The target is the BTB domain of Kelch repeat and BTB domain-containing protein 2 from Pongo abelii.

Target sequence: TDIVLIVEGTEFPCHKMVLATCSSYFRAMFMSGLSESKQTHVHLRNVDAATLQIIITYAYTGNLAMND

Starting antibody Fv, with heavy (H:) and light (L:) chains each numbered sequentially: VH: QVQLVQSGAEVKKPGSSVKVSCKASGGTISNYLISWVRQAPGQGLEWMGWILRIFRVPNYAQKFQGRVIITADESSNTAYMELNSLKSEDTAVYYCAKIRPILVPSPPGPFAYFLDIWGQGTMVTVSS VL: DIVLTQTPLSLPVSLGDQASISCRSSQSLVYSDGNSFLHWYLQKPGQSPKLLIYKVSNLASGVPDRFSGSGSGTDFTLKISRVEAEDLGVYFCSQTSSRPPATFGAGTKLELK

Modelled complex:
Amino acid sequence: TDIVLIVEGTEFPCHKMVLATCSSYFRAMFMSGLSESKQTHVHLRNVDAATLQIIITYAYTGNLAMND
Amino acid sequence: QVQLVQSGAEVKKPGSSVKVSCKASGGTISNYLISWVRQAPGQGLEWMGWILRIFRVPNYAQKFQGRVIITADESSNTAYMELNSLKSEDTAVYYCAKIRPILVPSPPGPFAYFLDIWGQGTMVTVSS
Amino acid sequence: DIVLTQTPLSLPVSLGDQASISCRSSQSLVYSDGNSFLHWYLQKPGQSPKLLIYKVSNLASGVPDRFSGSGSGTDFTLKISRVEAEDLGVYFCSQTSSRPPATFGAGTKLELK
């Protein structure tokens, strides 16, 4: 993993590329061309932990199906 | 309490498109995972897709990929489902529903959720 | 996709009867923590579906205890100990463990004889 998303104190270790593939929001965050590629911990607001879990599951299961 | 109110019934010709709206009250639509499900007359339920507007994550069932567009508009607090190239077999009641997630200890895992709040449904009839 | 097969498709009853509805999955629904994400919805005539039971056996808020759910693996059952008039309608099982995120059984219509 290369990023930790944090919501309501819950940590979600992830891969930036997996998130960016399924979400233009994360794509903009990680692929903006800024030198902040060292970003390792990101606190998210306006989403609860259980909802984020669904999105992460979607991102990882979708990429596995494509890379099979 | 969150409520979802859908647009009214529509009659469409084959080959045309329909756009069904789903307006939220008691909450902000862009923060919710909104699922779209349809039910053909006398038949079961079929998932079409979902949207989480805040992260710009639309997801579509493979059967509808290329024909369905699911969006949400923050200013009107409304989600939309547009189905193109309509056929007679698209005649159904279309529902929007809010996903209630269930937190599990070891993500990613199964999709742990159920549909806890449903709109009233929108009948779309496709006939020539 | 995971196919859910419900039996029977129609269940005629008298009020006060016990009722039992089966949902069989084409694949095991057991997650590594032992949970199965199989849910039951009731659609009363002219209404949208409403959650009845989640995760096999957990009653949704406001659901009376004459309803129960059980099962594991591929075989799941919803039971009503004493059918009342407000219980009439179509019961759907649903699972969320695969893509698309949810699939549904074809439904069981609980109706008066």

Nothing here is measured; all structures and binding outcomes are computed predictions.

Q: H:Asn59 packs against target Tyr58, and H:Ala112 grazes target Ile54. After H:p.Asn59Phe/H:p.Ala112Asn, does the binder attach better?

A: No, it is predicted to attach about as before, so the starting design remains the running best. Both new residues keep the same partners, and H:Leu52 gains contact with target Thr51, without evident benefit.

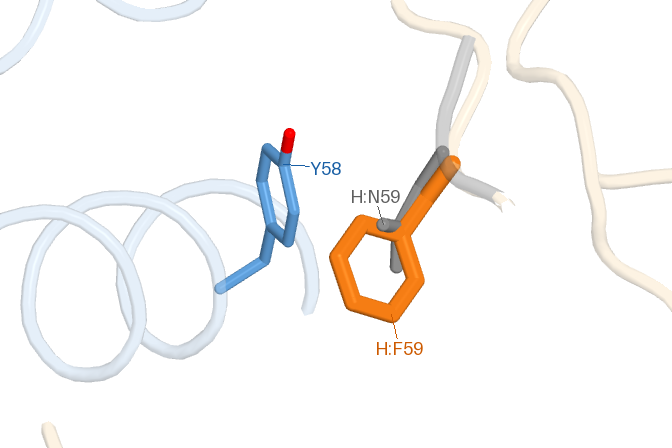
H:p.Asn59Phe beside target Tyr58, with the old side chain gray, the new one orange and the target blue. In every panel, a dashed line is a polar contact in that particular model; a bond that most other predictions lack is treated as absent in the text.

Q: H:Pro101, in CDR-H3, rests on target Ala50, Thr51 and Ile54. After H:p.Pro101Arg, how well does the antibody bind?

A: Far less well, the prediction says, and the substitution is dropped. No reliable pose emerges. A long, charged side chain probably fits poorly where compact proline meets the target helix.

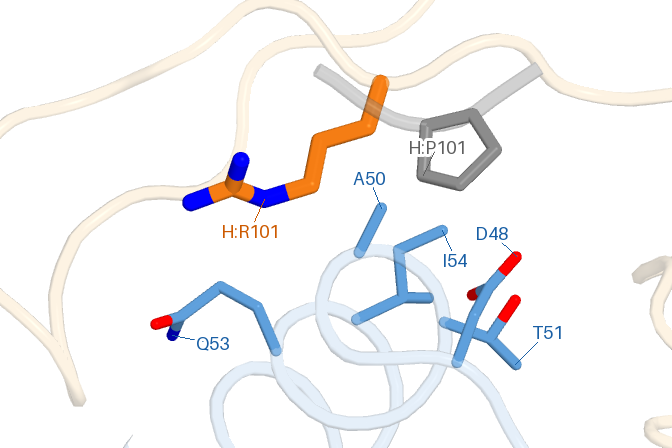
H:p.Pro101Arg near target Ala50, Thr51 and Ile54.

Q: H:Leu103 covers target Ala49, Ala50 and Gln53, while L:Arg99 has no steady partner. Does binding get worse or better with H:p.Leu103Gln/L:p.Arg99Ser?

A: Worse, by prediction, so the running best stands. The pose is uncertain. Polar glutamine may suit the two alanines less than leucine does, though either substitution could be responsible.

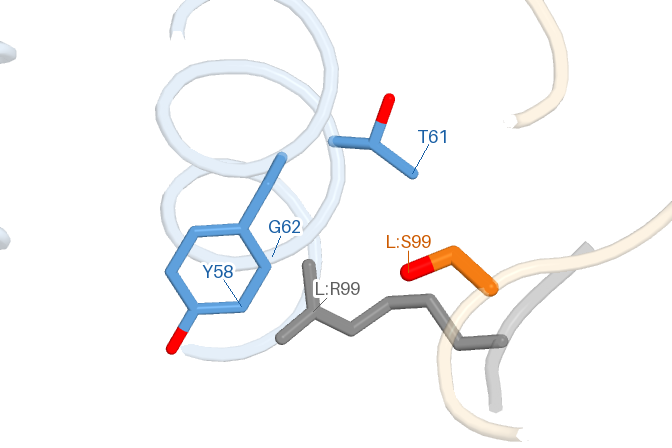
L:p.Arg99Ser near target Tyr58, Thr61 and Gly62.

Q: H:Ile54 touches target Asn46, and H:Leu103 lies over target Ala49, Ala50 and Gln53. Would H:p.Ile54Val/H:p.Leu103Ala lose grip on the target?

A: Yes, its grip is expected to loosen, and the pair is set aside. The new contacts cannot be placed with confidence, but shortening both side chains plausibly leaves less surface buried.

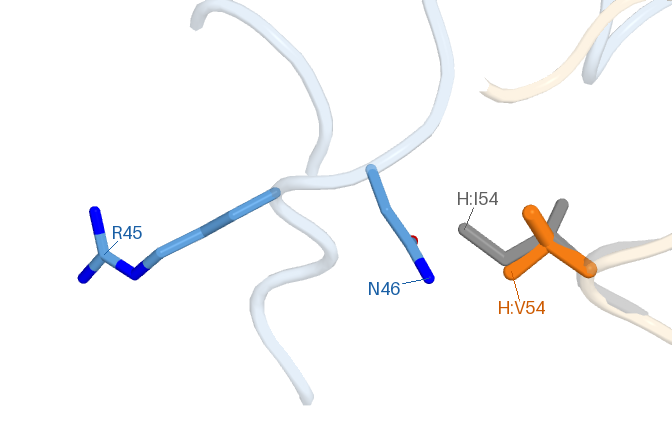
H:p.Ile54Val near target Arg45 and Asn46.

Q: In CDR-H3, H:Phe111 leans on target Thr57 and Tyr58, and H:Tyr113 on target Ile54. Does H:p.Phe111Leu/H:p.Tyr113Asp undermine what the running best does well?

A: Yes, it undermines predicted binding and is not kept. There is no dependable pose to inspect. One possible cost is putting a charged aspartate beside the target's hydrophobic Ile54.

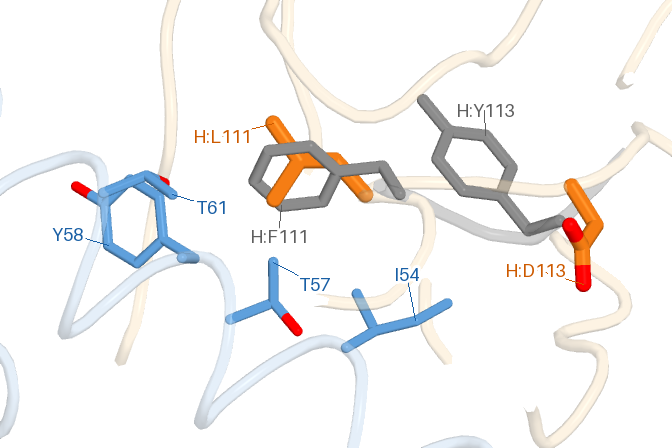
H:p.Phe111Leu/H:p.Tyr113Asp with target Ile54, Thr57, Tyr58 and Thr61.

Q: H:Phe111 still contacts target Thr57 and Tyr58, and L:Arg99 makes no lasting contact. After H:p.Phe111Gly/L:p.Arg99Asn, does the binder attach better?

A: No, it is modelled as attaching less well, so the starting design stays. Its placement is unresolved. Glycine removes the side chain and may loosen CDR-H3, but this step does not isolate that effect.

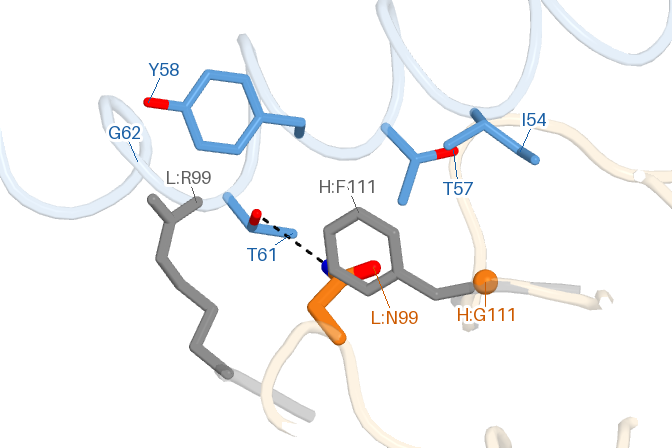
H:p.Phe111Gly/L:p.Arg99Asn with target Thr57, Tyr58 and Thr61.

Q: H:Phe55, in CDR-H2, nestles among target Tyr25, Phe26 and Val47 and makes a backbone hydrogen bond to target Ser23. H:Leu103 meets target Ala49, Ala50 and Gln53. Is binding worse or better with H:p.Phe55Leu/H:p.Leu103Ile?

A: Predicted binding is worse, and neither substitution is retained. No clear pose is found. Both residues stay hydrophobic, so shape probably matters: leucine may not fill the aromatic pocket as a ring does.

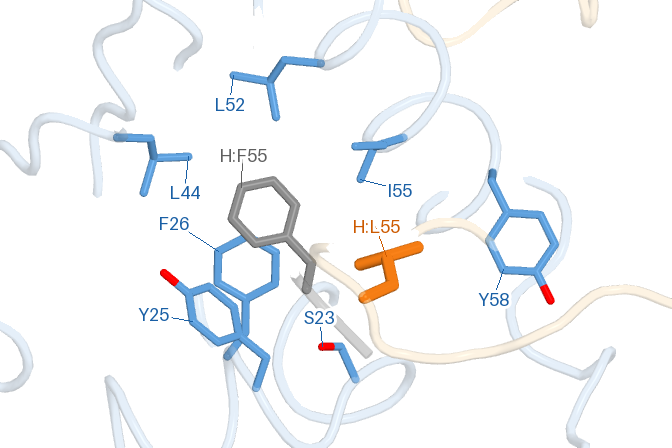
H:p.Phe55Leu among target Ser23, Tyr25, Phe26 and Leu44.

Q: H:Pro108, in CDR-H3, sits against target Thr57. Would H:p.Pro108Ile lose grip?

A: No, its computed grip tightens, and it becomes the running best. H:Ile108 packs against target Tyr60, while H:Leu52 picks up target Thr51. The branched hydrophobic side chain likely reaches an aromatic surface that proline leaves unused.

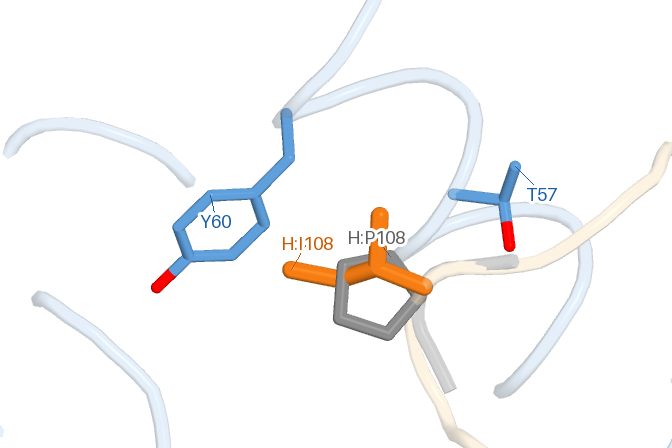
H:p.Pro108Ile with target Thr57 and Tyr60.

Q: H:Leu52 contacts target Thr51 and Ile55, and H:Pro110 brushes target Thr57. Does H:p.Leu52Gly/H:p.Pro110Ala undermine the running best?

A: Yes, predicted binding falls sharply, and the pair is discarded. The complex has no trustworthy pose. Removing leucine probably opens a hydrophobic gap, and both substitutions could make their loops floppier.

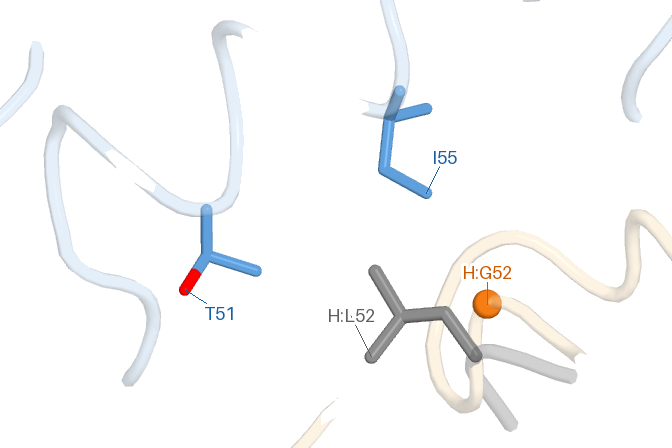
H:p.Leu52Gly with target Thr51 and Ile55.

Q: H:Arg56 only skims target Cys22 through Tyr25, while H:Phe111 lies against target Thr57 and Tyr58. Does H:p.Arg56Asp/H:p.Phe111Gln undermine what the running best does well?

A: No, it is predicted to build on it, and both substitutions carry forward. H:Asp56 hydrogen-bonds to target Ser24, whereas H:Gln111 makes only glancing contacts. The short aspartate's new bond may outweigh the lost packing, although the two effects are not separated. A ring at H:111 appears dispensable here.

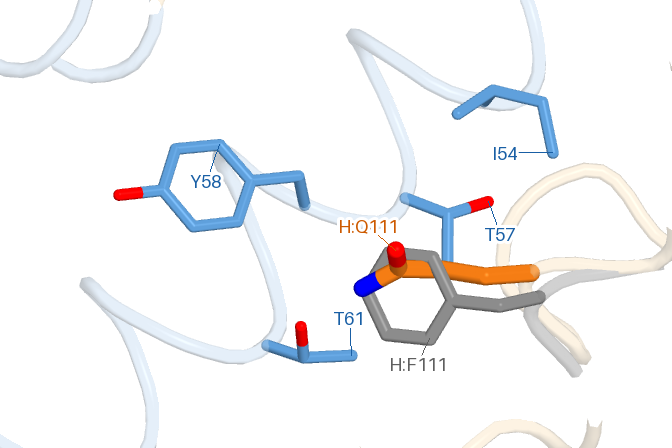
H:p.Phe111Gln with target Ile54, Thr57, Tyr58 and Thr61.

Q: H:Asn31, in CDR-H1, rests against target Asn46, and H:Asp56 bonds to target Ser24. After H:p.Asn31Ser/H:p.Asp56Gln, does the binder attach better?

A: No, it is predicted to attach far less well, so the running best holds. Yet H:Ser31 hydrogen-bonds to the backbone of target Asn46, H:Gln56 keeps the bond to target Ser24, and H:Phe55 gains target Leu44. These contacts do not explain the loss.

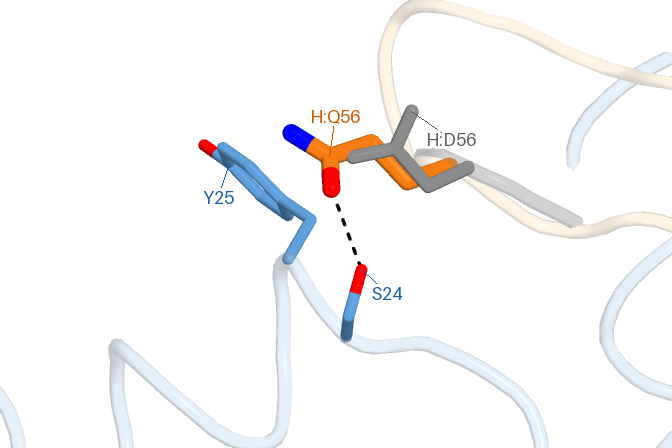
H:p.Asp56Gln with target Ser24 and Tyr25.

Q: H:Asn31 touches target Asn46, and H:Pro110 just reaches target Thr57. After H:p.Asn31Met/H:p.Pro110Ala, how well does the antibody bind?

A: Less well, as modelled, and the pair is left behind. The pose changes: H:Met31 lies among target Tyr25, Phe26, Leu44, Val47 and Ile55, and H:Ala110 grazes target Ala65 and Met66. Methionine may compete for the pocket used by H:Phe55, drawing the binder into a poorer arrangement.

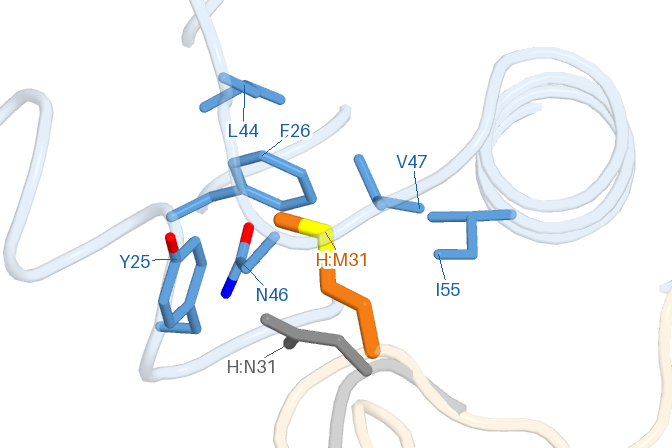
H:p.Asn31Met near target Tyr25, Phe26, Leu44 and Asn46, with the old binder laid onto the new pose.

Q: In CDR-H2, H:Ile54 meets target Asn46, and H:Pro58 lightly touches target Tyr58. Does binding get worse or better with H:p.Ile54Tyr/H:p.Pro58Thr?

A: Better, by prediction, making this the running best. H:Tyr54 packs against target Tyr25 and Asn46 and hydrogen-bonds to the latter, while H:Thr58 makes a backbone hydrogen bond to target Tyr58. H:Phe55 adds packing with target Leu52 and H:Asp56 with target Ser24, though H:Leu52 loses target Thr51. Both substitutions may help: tyrosine suits a mixed aromatic and polar surface, and replacing proline frees the backbone.

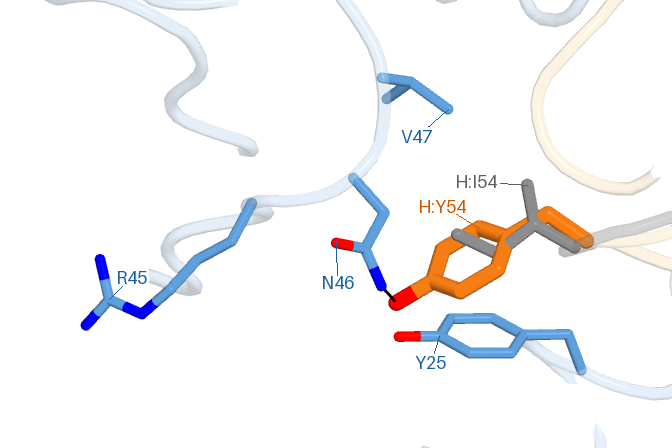
H:p.Ile54Tyr with target Tyr25, Arg45, Asn46 and Val47.

Q: H:Leu33, in CDR-H1, presses on target Thr51 and Ile54. Would H:p.Leu33Gln lose grip?

A: Yes, its modelled grip loosens, so leucine stays. Glutamine hardly reaches either residue, and H:Tyr54 loses its hydrogen bond to target Asn46, although H:Tyr113 gains packing with target Ile54. This helix face seems to prefer a nonpolar partner.

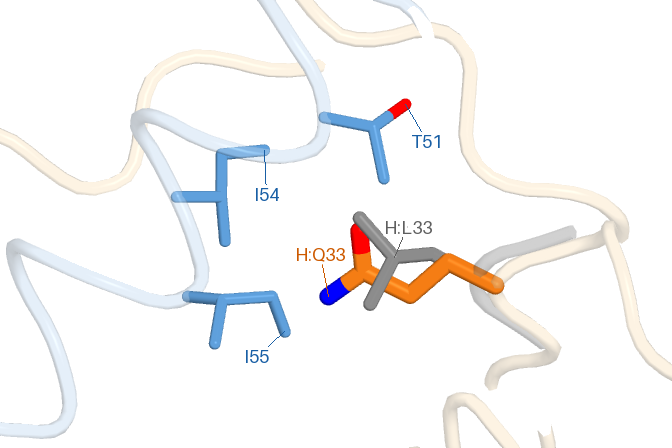
H:p.Leu33Gln with target Thr51, Ile54 and Ile55.

Q: H:Leu33 covers target Thr51 and Ile54, and L:Arg99 now rests on target Thr61. Does H:p.Leu33Ser/L:p.Arg99Ser undermine the running best?

A: Yes, predicted binding is much weaker, and the pair is rejected. H:Ser33 only brushes target Thr51, and L:Ser99 has no stable contact. H:Trp50 loses target Ile55, and H:Tyr54 loses target Tyr25 and its bond to target Asn46. New packing elsewhere, on target Ile54 and Val47, apparently fails to compensate. Losing leucine probably hurts again, and losing arginine may add to the cost.

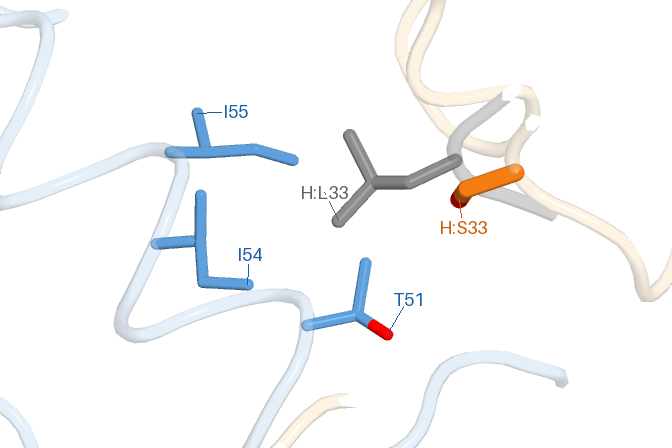
H:p.Leu33Ser with target Thr51, Ile54 and Ile55.

The overall best design carries H:p.Ile54Tyr/H:p.Arg56Asp/H:p.Pro58Thr/H:p.Pro108Ile/H:p.Phe111Gln. It is predicted to bind far better than the start, with a confidently modelled interface.

Final sequence: VH: QVQLVQSGAEVKKPGSSVKVSCKASGGTISNYLISWVRQAPGQGLEWMGWILRYFDVTNYAQKFQGRVIITADESSNTAYMELNSLKSEDTAVYYCAKIRPILVPSPIGPQAYFLDIWGQGTMVTVSS VL: DIVLTQTPLSLPVSLGDQASISCRSSQSLVYSDGNSFLHWYLQKPGQSPKLLIYKVSNLASGVPDRFSGSGSGTDFTLKISRVEAEDLGVYFCSQTSSRPPATFGAGTKLELK

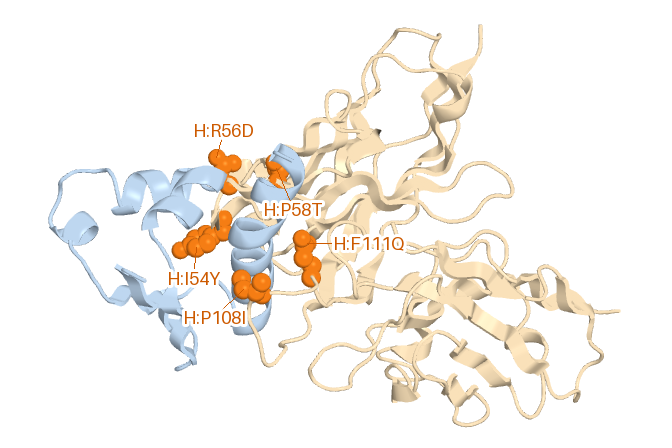
The final complex, with the target pale blue, the binder pale orange and side chains that differ from the start as orange spheres.

The predictions favor a binder that covers the target helix from Ala49 to Tyr60 with well-fitted nonpolar side chains: H:Leu33, H:Trp50, H:Leu52, H:Val57, compact H:Pro101, H:Leu103 and H:Ile108. They also favor an aromatic H:Phe55 in the pocket lined by target Tyr25, Phe26, Leu44, Val47, Leu52 and Ile55. Only H:33, H:101 and H:108 are tested alone, so the other preferences are less certain.

Around that core, the favored design offers hydrogen bonds: H:Tyr54 to target Asn46, H:Asp56 to target Ser24, and backbone bonds from H:Thr58 to target Tyr58 and from H:Val104 and H:Ser106 to target Gln53. It keeps H:Asn31 and L:Arg99, and accepts glutamine at H:111. The predictions argue against a bulky charge at H:101 or a polar residue at H:33 and, more tentatively, against shrinking H:52 or H:55, replacing H:Leu103, or putting a long hydrophobic side chain at H:31.